The surface covered by this nanobody (VHH) lay near the N-terminus of a bacterial GNAT family acetyltransferase, where helical turns and loops sat beside β-strands. It offered a mix of aromatic and aliphatic side chains, acidic residues and backbone groups available for hydrogen bonding. All structures and outcomes described here were computed by a structure prediction model, and none was verified experimentally.

Target sequence: MLTRADFLSLNFVAKEDFTGSYKGMRFMLHKEVAEEEKKLKVYVWGEPFCFDATPDDQKLSELFAFSEEGLAQAIDWMNERYVLVHSREESTRD

Starting nanobody: QVQLQESGGGLVQAGGSLRLSCAASGHTSSLNIMGWFRQAPGKEREFVGAILLRSGVKSYADSVKDRFTISRDNAKNTVYLEMNNLKPEDTAVYYCAASKSPTMADFTPENIDYWGQGTQVTVSS

The two are predicted to dock like this:
Amino acid sequence: MLTRADFLSLNFVAKEDFTGSYKGMRFMLHKEVAEEEKKLKVYVWGEPFCFDATPDDQKLSELFAFSEEGLAQAIDWMNERYVLVHSREESTRD
Amino acid sequence: QVQLQESGGGLVQAGGSLRLSCAASGHTSSLNIMGWFRQAPGKEREFVGAILLRSGVKSYADSVKDRFTISRDNAKNTVYLEMNNLKPEDTAVYYCAASKSPTMADFTPENIDYWGQGTQVTVSS
């Protein structure tokens, strides 16, 4: 399972997108500025293609607070979604 | 205590590929993170990518995320950087880095425990 130790600091995400992978799931953490507040936009999708090469309907995303509490919620969400992206990769890809 | 040896650098045309290797020797059981930084002339050393050795989580800087891949030999203390679709702005000295910290947020130049000697990558147009 993913844990906080697996992730770069929010200071890094504040400066640039943080992209990575975990056991056949790819992810991207993005700082999105909505009116009045910073948000943490998190995307997950299945291997083997990068963000731009993966169709939008094969990517899951969610918004969280741009804070350690929001990141903790994002990590929980990513772990919950892992089964969904892994199951799609199992059935149809390659 | 730990030595890191890079190899695989060289001169390549834009659009080409290279594979860098970093072999760790010595007291390698203390390592939790291995990865890559790079330094272009006149610039500061910047994060390229890393792998957490226990979880297998891989992380990349935005500038390389779709073109570079980190991998690891499960049986050895060797980490690879596969670089594809290389661009002139990828020209830099590439440094292998290793950390005893288990926490990716600590994987920064000031907290790195071990550095390699560096290997030059030059991408010509």
């Amino acid at each position: 399972m993913l844990t906080r130790a697996d992730f770069l600091s929010l200071n890094f995400v504040a400066k640039e997108d943080f992209t990575g992978s975990y056991k056949g799931m790819r992810f991207m953490l993005h700082k999105e500025v909505a009116e009045e507040e910073k948000k943490l936009k998190v995307y997950v999708w299945g291997e083997p293609f990068c963000f731009d090469a993966t169709p939008d309907d094969q990517k899951l995303s969610e918004l969280f607070a741009f804070s350690e509490e929001g990141l903790a919620q994002a990590i929980d969400w990513m772990n919950e979604r892992y089964v969904l992206v892994h199951s799609r990769e199992e059935s149809t890809r390659d | 205590q730990v030595q890191l040896q890079e190899s695989g650098g060289g001169l390549v045309q834009a659009g080409g590929s290279l594979r860098l290797s970093c072999a760790a020797s010595g007291h390698t059981s203390s390592l939790n993170i291995m990865g890559w930084f790079r330094q272009a002339p006149g610039k500061e050393r910047e994060f390229v990518g890393a792998i957490l050795l226990r979880s297998g989580v891989k992380s990349y800087a935005d500038s390389v995320k779709d073109r570079f891949t980190i991998s690891r030999d499960n049986a050895k203390n060797t980490v690879y950087l596969e670089m594809n679709n290389l661009k002139p702005e990828d020209t830099a000295v590439y440094y292998c880095a290793a950390s005893k910290s288990p926490t990716m947020a600590d994987f920064t130049p000031e907290n790195i425990d071990y550095w390699g000697q560096g290997t030059q990558v030059t991408v010509s147009s």

Residues were numbered sequentially along each chain, without an antibody numbering scheme. In the starting model, the binder's CDR2 gathered around target D6: L52 and V57 lay against it and S55 hydrogen-bonded to it. Binder K58 and Y60 paired backbone to backbone with target S21 and T19, while M104 and A105 in CDR3 did the same with target A5 and F7. From the binder's framework, F47 covered target L8 and F12, and D62, K65 and D66 met target E16, T19 and C50, respectively.

The first variant, V57N in CDR2, scored far below the starting design. The valine had rested against target D6, Y22 and F27, and with asparagine the nanobody could no longer be placed reliably. An amide is costly to take out of water unless it finds hydrogen-bond partners, which probably made it a poor match for this partly aromatic spot.

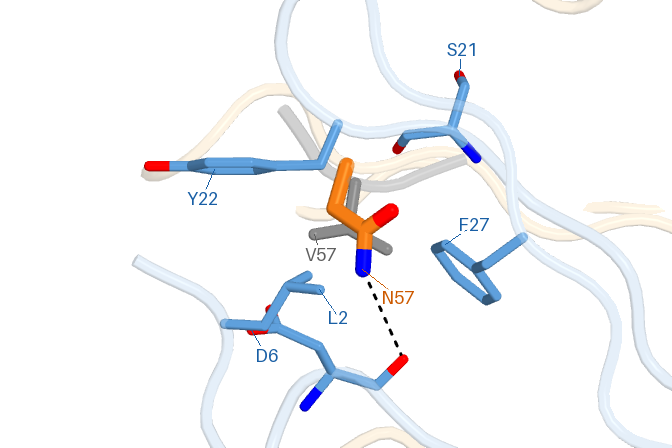
V57N beside target D6, Y22 and F27, with the old side chain in gray, the new one in orange and target residues in blue. These views use one predicted model apiece and draw its polar contacts as dashes; only those that persist from model to model count as bonds in the text.

S59E, also in CDR2, was predicted to impair binding severely. The small serine had sat against target F18, whereas the glutamate variant had no dependable binding mode. A likely cause was the burial of a charge beside a phenyl ring, on a target that already carried acidic groups nearby.

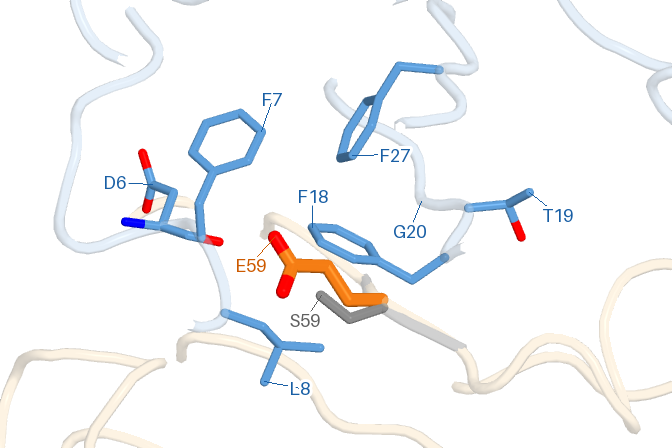
S59E with target F7, L8, F18 and F27.

V57Y/K58V/A105N fell far below the starting design, and its position on the target was uncertain. It put a large ring where valine had met target Y22 and F27, and altered two residues whose backbones had bonded to target S21 and F7. Crowding at binder position 57 was plausible, but the three effects could not be separated.

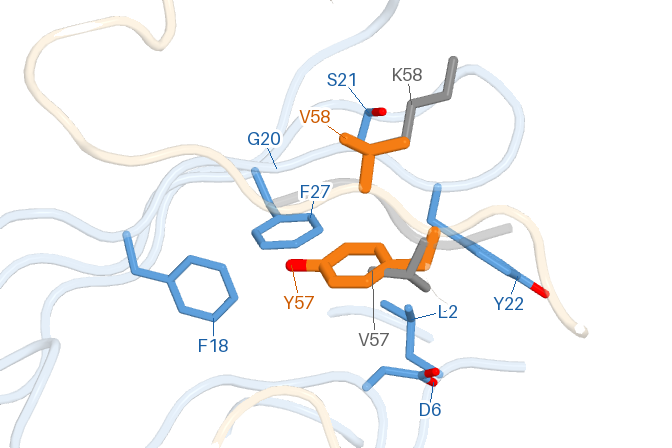
V57Y and K58V laid onto the earlier design's pose, near target D6, S21, Y22 and F27.

In CDR3, A105F was predicted to impair binding. Phenylalanine kept the alanine's contact with target S9 but lost the backbone hydrogen bond to target F7, while binder T103 came into contact with target A5. The ring may have shifted the loop enough to break a bond that the added contact could not replace.

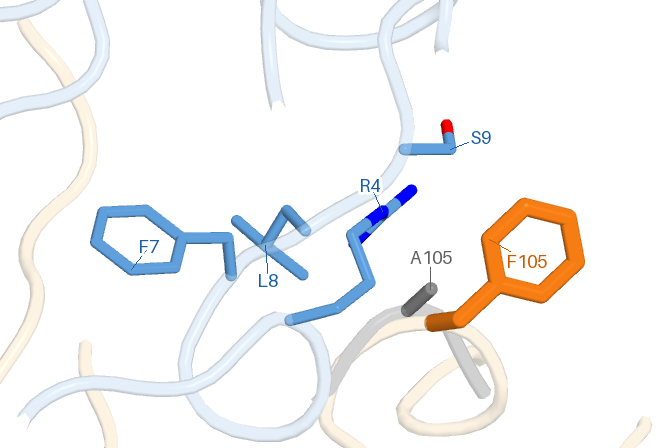
A105F alongside target F7, L8 and S9.

L52R, in CDR2, scored above the starting design. Leucine had only leaned against target D6; arginine kept that contact, formed a salt bridge with the carboxylate and reached target A5, which binder T103 now also met. A long, positively charged side chain seemed to suit this acidic spot better than a hydrocarbon did. The L52R variant became the best design so far.

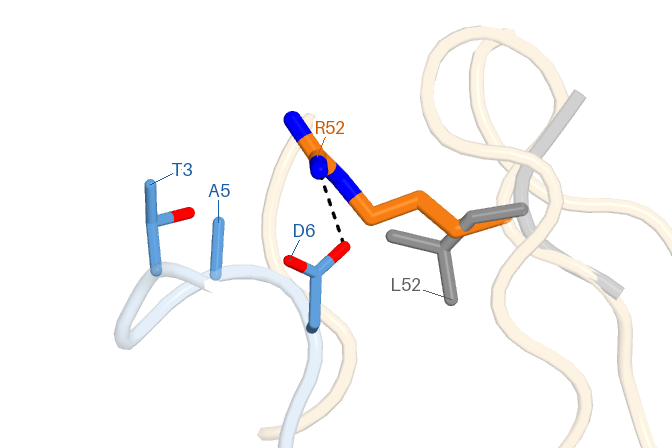
L52R with target T3, A5 and D6.

Made on that background, S55D/G56Y/S59T was predicted to impair binding sharply and yielded no trustworthy complex. Binder S55 had hydrogen-bonded to target D6, so aspartate there risked repulsion. The variant also enlarged a glycine that had grazed target S21 and D94, and added a branch beside target F18. Any of these could have contributed.

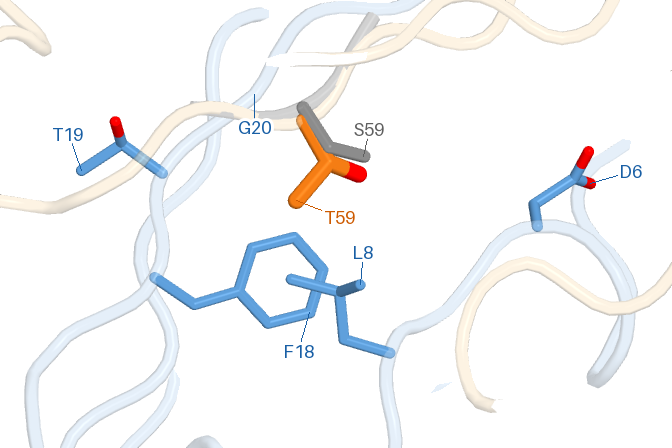
S59T overlaid on the earlier design's pose, with target L8, F18 and T19.

R52H/T103I/A105T scored far below the best design so far, and the model could not settle where it bound. Histidine, shorter than arginine and mostly neutral, was unlikely to keep the salt bridge to target D6. The CDR3 substitutions added bulk where the loop had met target A5, F7 and S9. This variant alone did not show which change mattered.

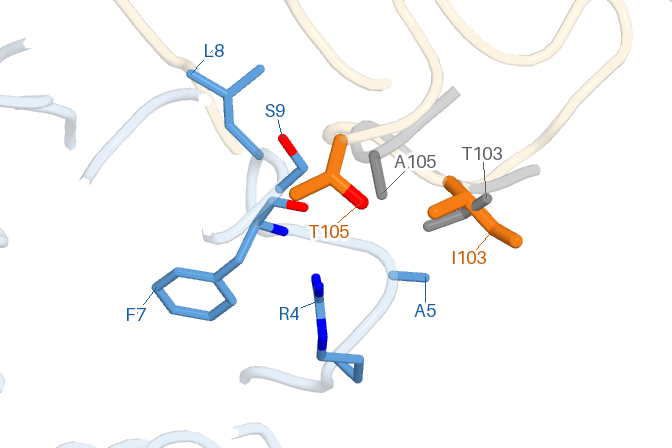
A105T and T103I laid onto the earlier design's pose, beside target A5, F7 and S9.

K58R left predicted binding about the same and was not carried forward. Lysine and arginine made the same backbone hydrogen bond with target S21. Because this CDR2 position engaged the target through its main chain, exchanging one long cation for another presumably made little difference.

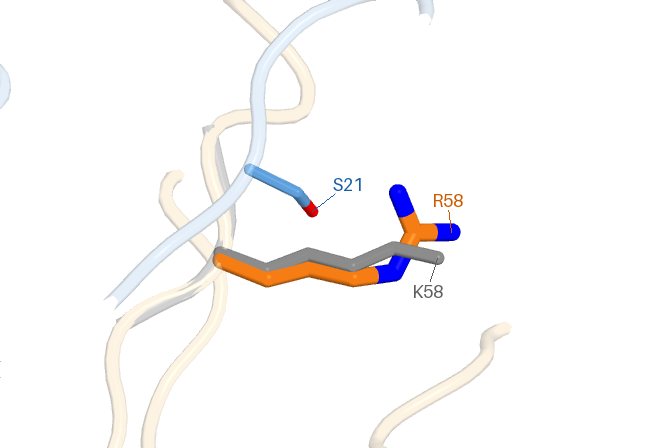
K58R next to target S21.

T103I on its own scored far below the best design so far. Threonine had lain against target A5, and with isoleucine no convincing placement remained. The substitution removed a hydroxyl and added nonpolar bulk just ahead of the CDR3 backbone bonds, although the contacts did not explain so large a loss. It could have been enough to account for the earlier R52H/T103I/A105T result.

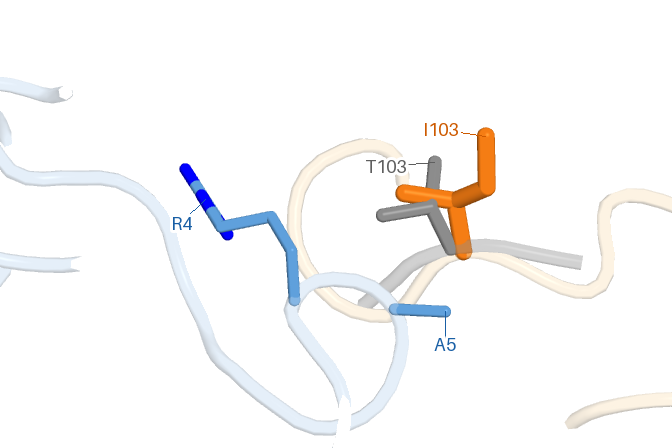
T103I with target R4 and A5.

For S55R/V57T/T103I, the prediction was again a large impairment of binding, with no reliable complex. The variant replaced the serine that had bonded to target D6 and brought a hydroxyl into the valine's place beside target Y22 and F27. Since T103I was already damaging alone, little could be concluded about the two CDR2 substitutions.

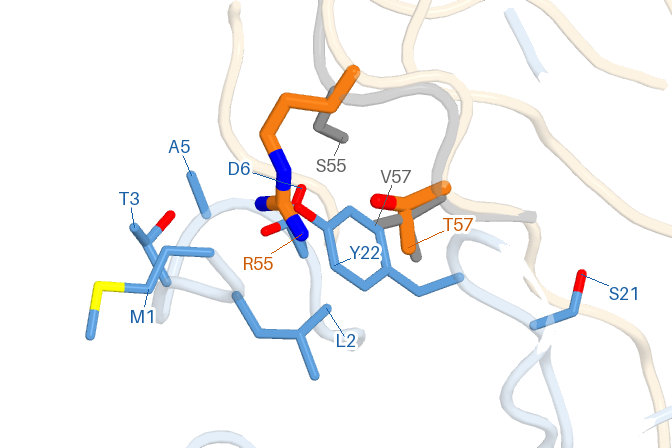
V57T and S55R superimposed on the earlier design's pose, near target L2, D6 and Y22.

T103D was predicted to impair binding greatly. Aspartate only skimmed target A5, where threonine had made firmer contact. The new negative charge may have been unwelcome on a loop running past target D6, though no direct repulsion appeared among the contacts.

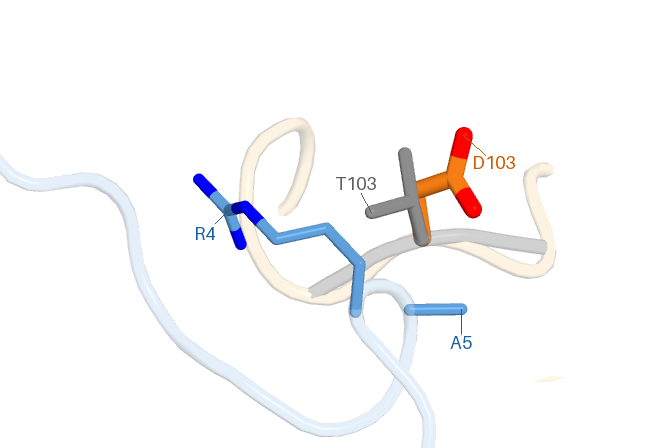
T103D beside target R4 and A5.

T103A scored about level with the best design so far, and threonine was retained. Alanine, like aspartate, made only faint contact with target A5, so neither that contact nor the hydroxyl appeared essential. The losses with isoleucine and aspartate more likely came from what they introduced, bulk in one case and charge in the other.

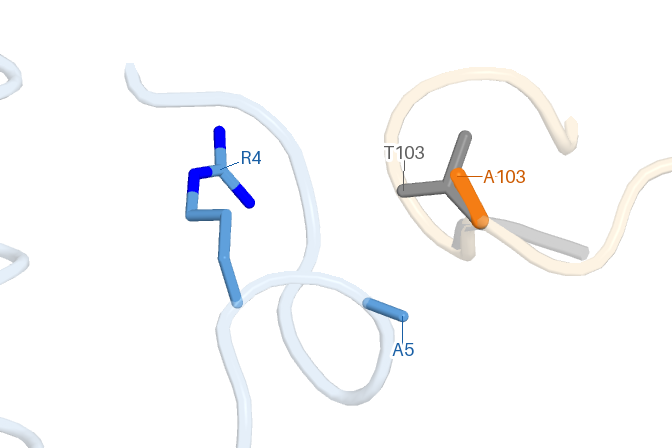
T103A near target R4 and A5.

Back in CDR2, R52N was predicted to improve binding. Asparagine gave up the salt bridge and the contact with target A5, and hydrogen-bonded to target D6 instead. Both residues offered the carboxylate a polar partner, as leucine could not. The contacts did not show why asparagine did better, but a shorter side chain may lose less freedom on binding. N52 was carried forward.

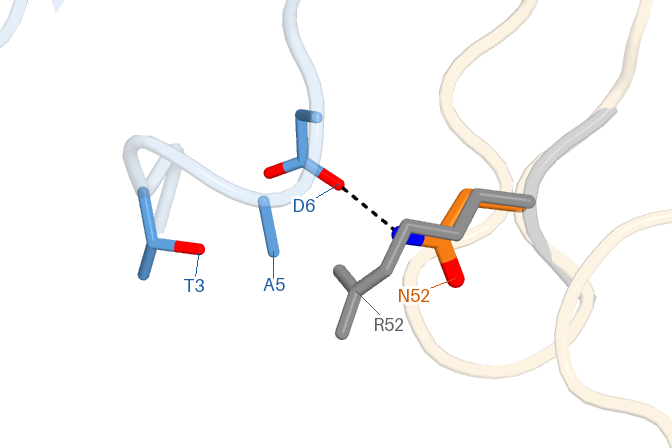
R52N with target T3, A5 and D6.

N52Y/V57I/M104R scored far below this new best design and could not be positioned with confidence. Binder M104 had stretched along target A5, D6, F7 and L8, a largely nonpolar run that might accept a charge poorly. The variant also replaced the asparagine bonded to target D6 and enlarged the valine beside target L2, Y22 and F27, so the cause remained open.

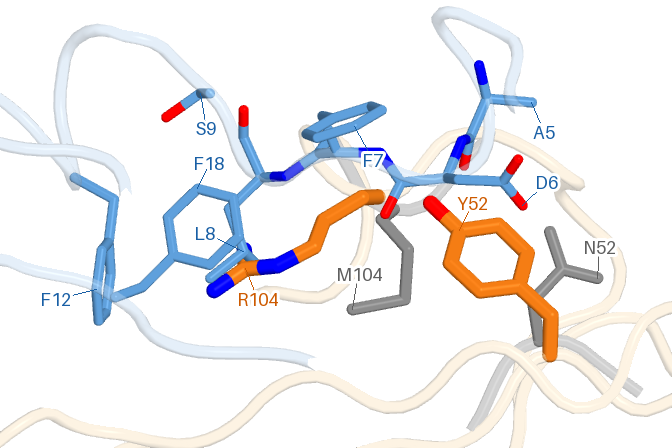
M104R and N52Y laid onto the earlier design's pose, with target A5, D6, F7 and L8.

G56H/V57K/S59Y was predicted to impair binding heavily, leaving no well-defined complex. All three CDR2 residues grew, at places that had faced target S21, Y22 and F18. Lysine in the valine's partly aromatic surroundings was a reasonable suspect given V57N, but it was not tested alone.

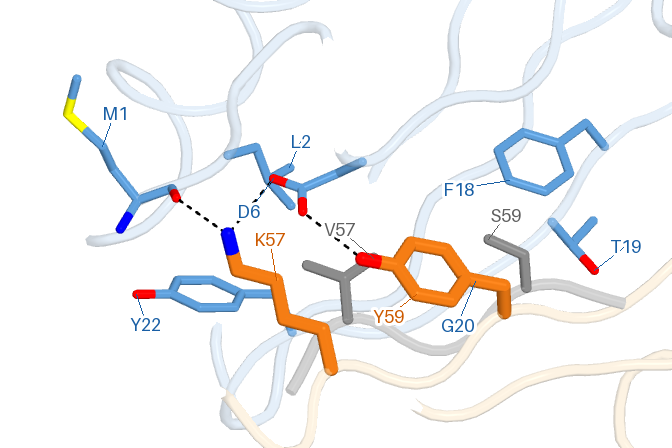
V57K and S59Y among target L2, D6, F18 and Y22.

I51V/N52D/S59T also came out far below the best design so far, with an uncertain placement. Binder I51 had made no consistent target contact, and S59 had touched target F18. N52D exchanged a hydrogen-bond donor for a carboxylate facing target D6, which suggested repulsion, although the other substitutions could not be ruled out.

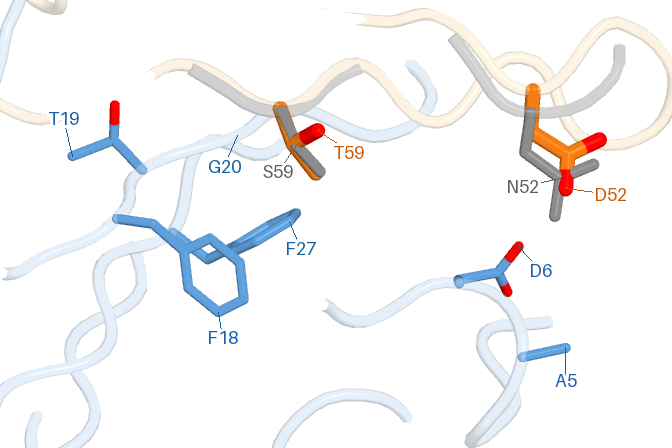
S59T and N52D with target A5, D6, F18 and F27.

G56R scored below the best design so far. Arginine, like glycine, merely brushed target S21, so the contacts offered no explanation. Glycine allows backbone angles that other residues disfavor, and the CDR2 turn may have benefited from that freedom.

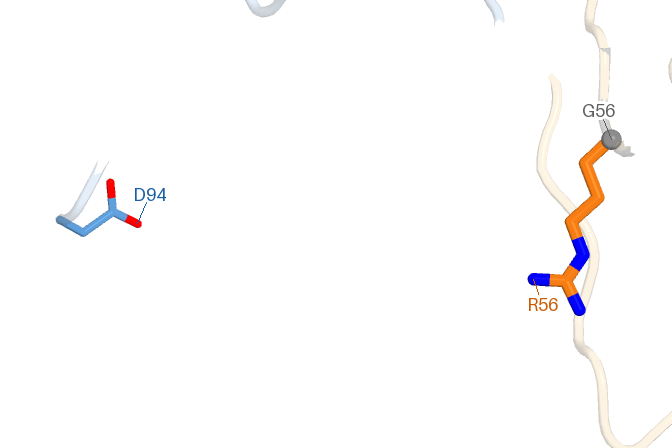
G56R with target D94.

N52R/K58F/S59L was predicted to improve binding and became the best design so far. Where serine had met only target F18, leucine reached target F7, L8, F18 and F27, a hydrophobic cluster well suited to it. Arginine restored the salt bridge to target D6 and the contact with A5, and phenylalanine kept the backbone bond to target S21. Elsewhere, binder S63 gained a backbone hydrogen bond to target E16, and binder V57 lost contact with target F27. Filling the cluster was an attractive explanation, especially as arginine had earlier scored below asparagine, but no variant isolated S59L or K58F.

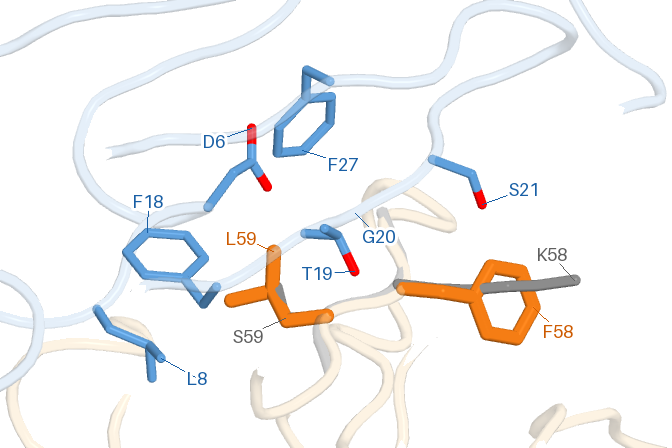
S59L and K58F with target L8, F18, S21 and F27.

That variant was the best design overall. It differed from the starting nanobody by L52R/K58F/S59L, scored far above it and had a confidently predicted interface.

Final nanobody: QVQLQESGGGLVQAGGSLRLSCAASGHTSSLNIMGWFRQAPGKEREFVGAIRLRSGVFLYADSVKDRFTISRDNAKNTVYLEMNNLKPEDTAVYYCAASKSPTMADFTPENIDYWGQGTQVTVSS

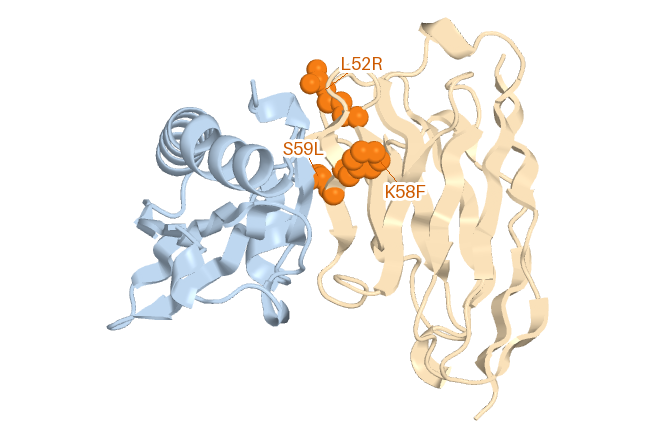
The whole final complex, with the target in pale blue, the binder in pale orange and the side chains of L52R/K58F/S59L as orange spheres.

On this target, the predictions favored a binder that gave target D6 polar partners and covered the neighboring hydrophobic surface. Binder position 52 did better with arginine or asparagine than with leucine, and binder S55 supplied a further hydrogen bond. Asparagine led in the direct comparison but was never combined with F58 and L59. The nonpolar cover came from binder F47, V57, L59 and M104, with leucine at 59 supported only as part of a combination.

Backbone hydrogen bonds from binder positions 58, 60, 104 and 105 ran through both the starting and final models. Position 58 kept its bond with lysine, arginine or phenylalanine, whereas small residues were favored elsewhere: alanine at 105, threonine or alanine at 103, and glycine at 56. Single substitutions argued against asparagine at 57, glutamate at 59, and isoleucine or aspartate at 103, and less strongly against arginine at 56 and phenylalanine at 105. Every variant that replaced binder V57 or put an aspartate at 52 or 55, facing target D6, scored far lower, though most of that evidence came from combined substitutions.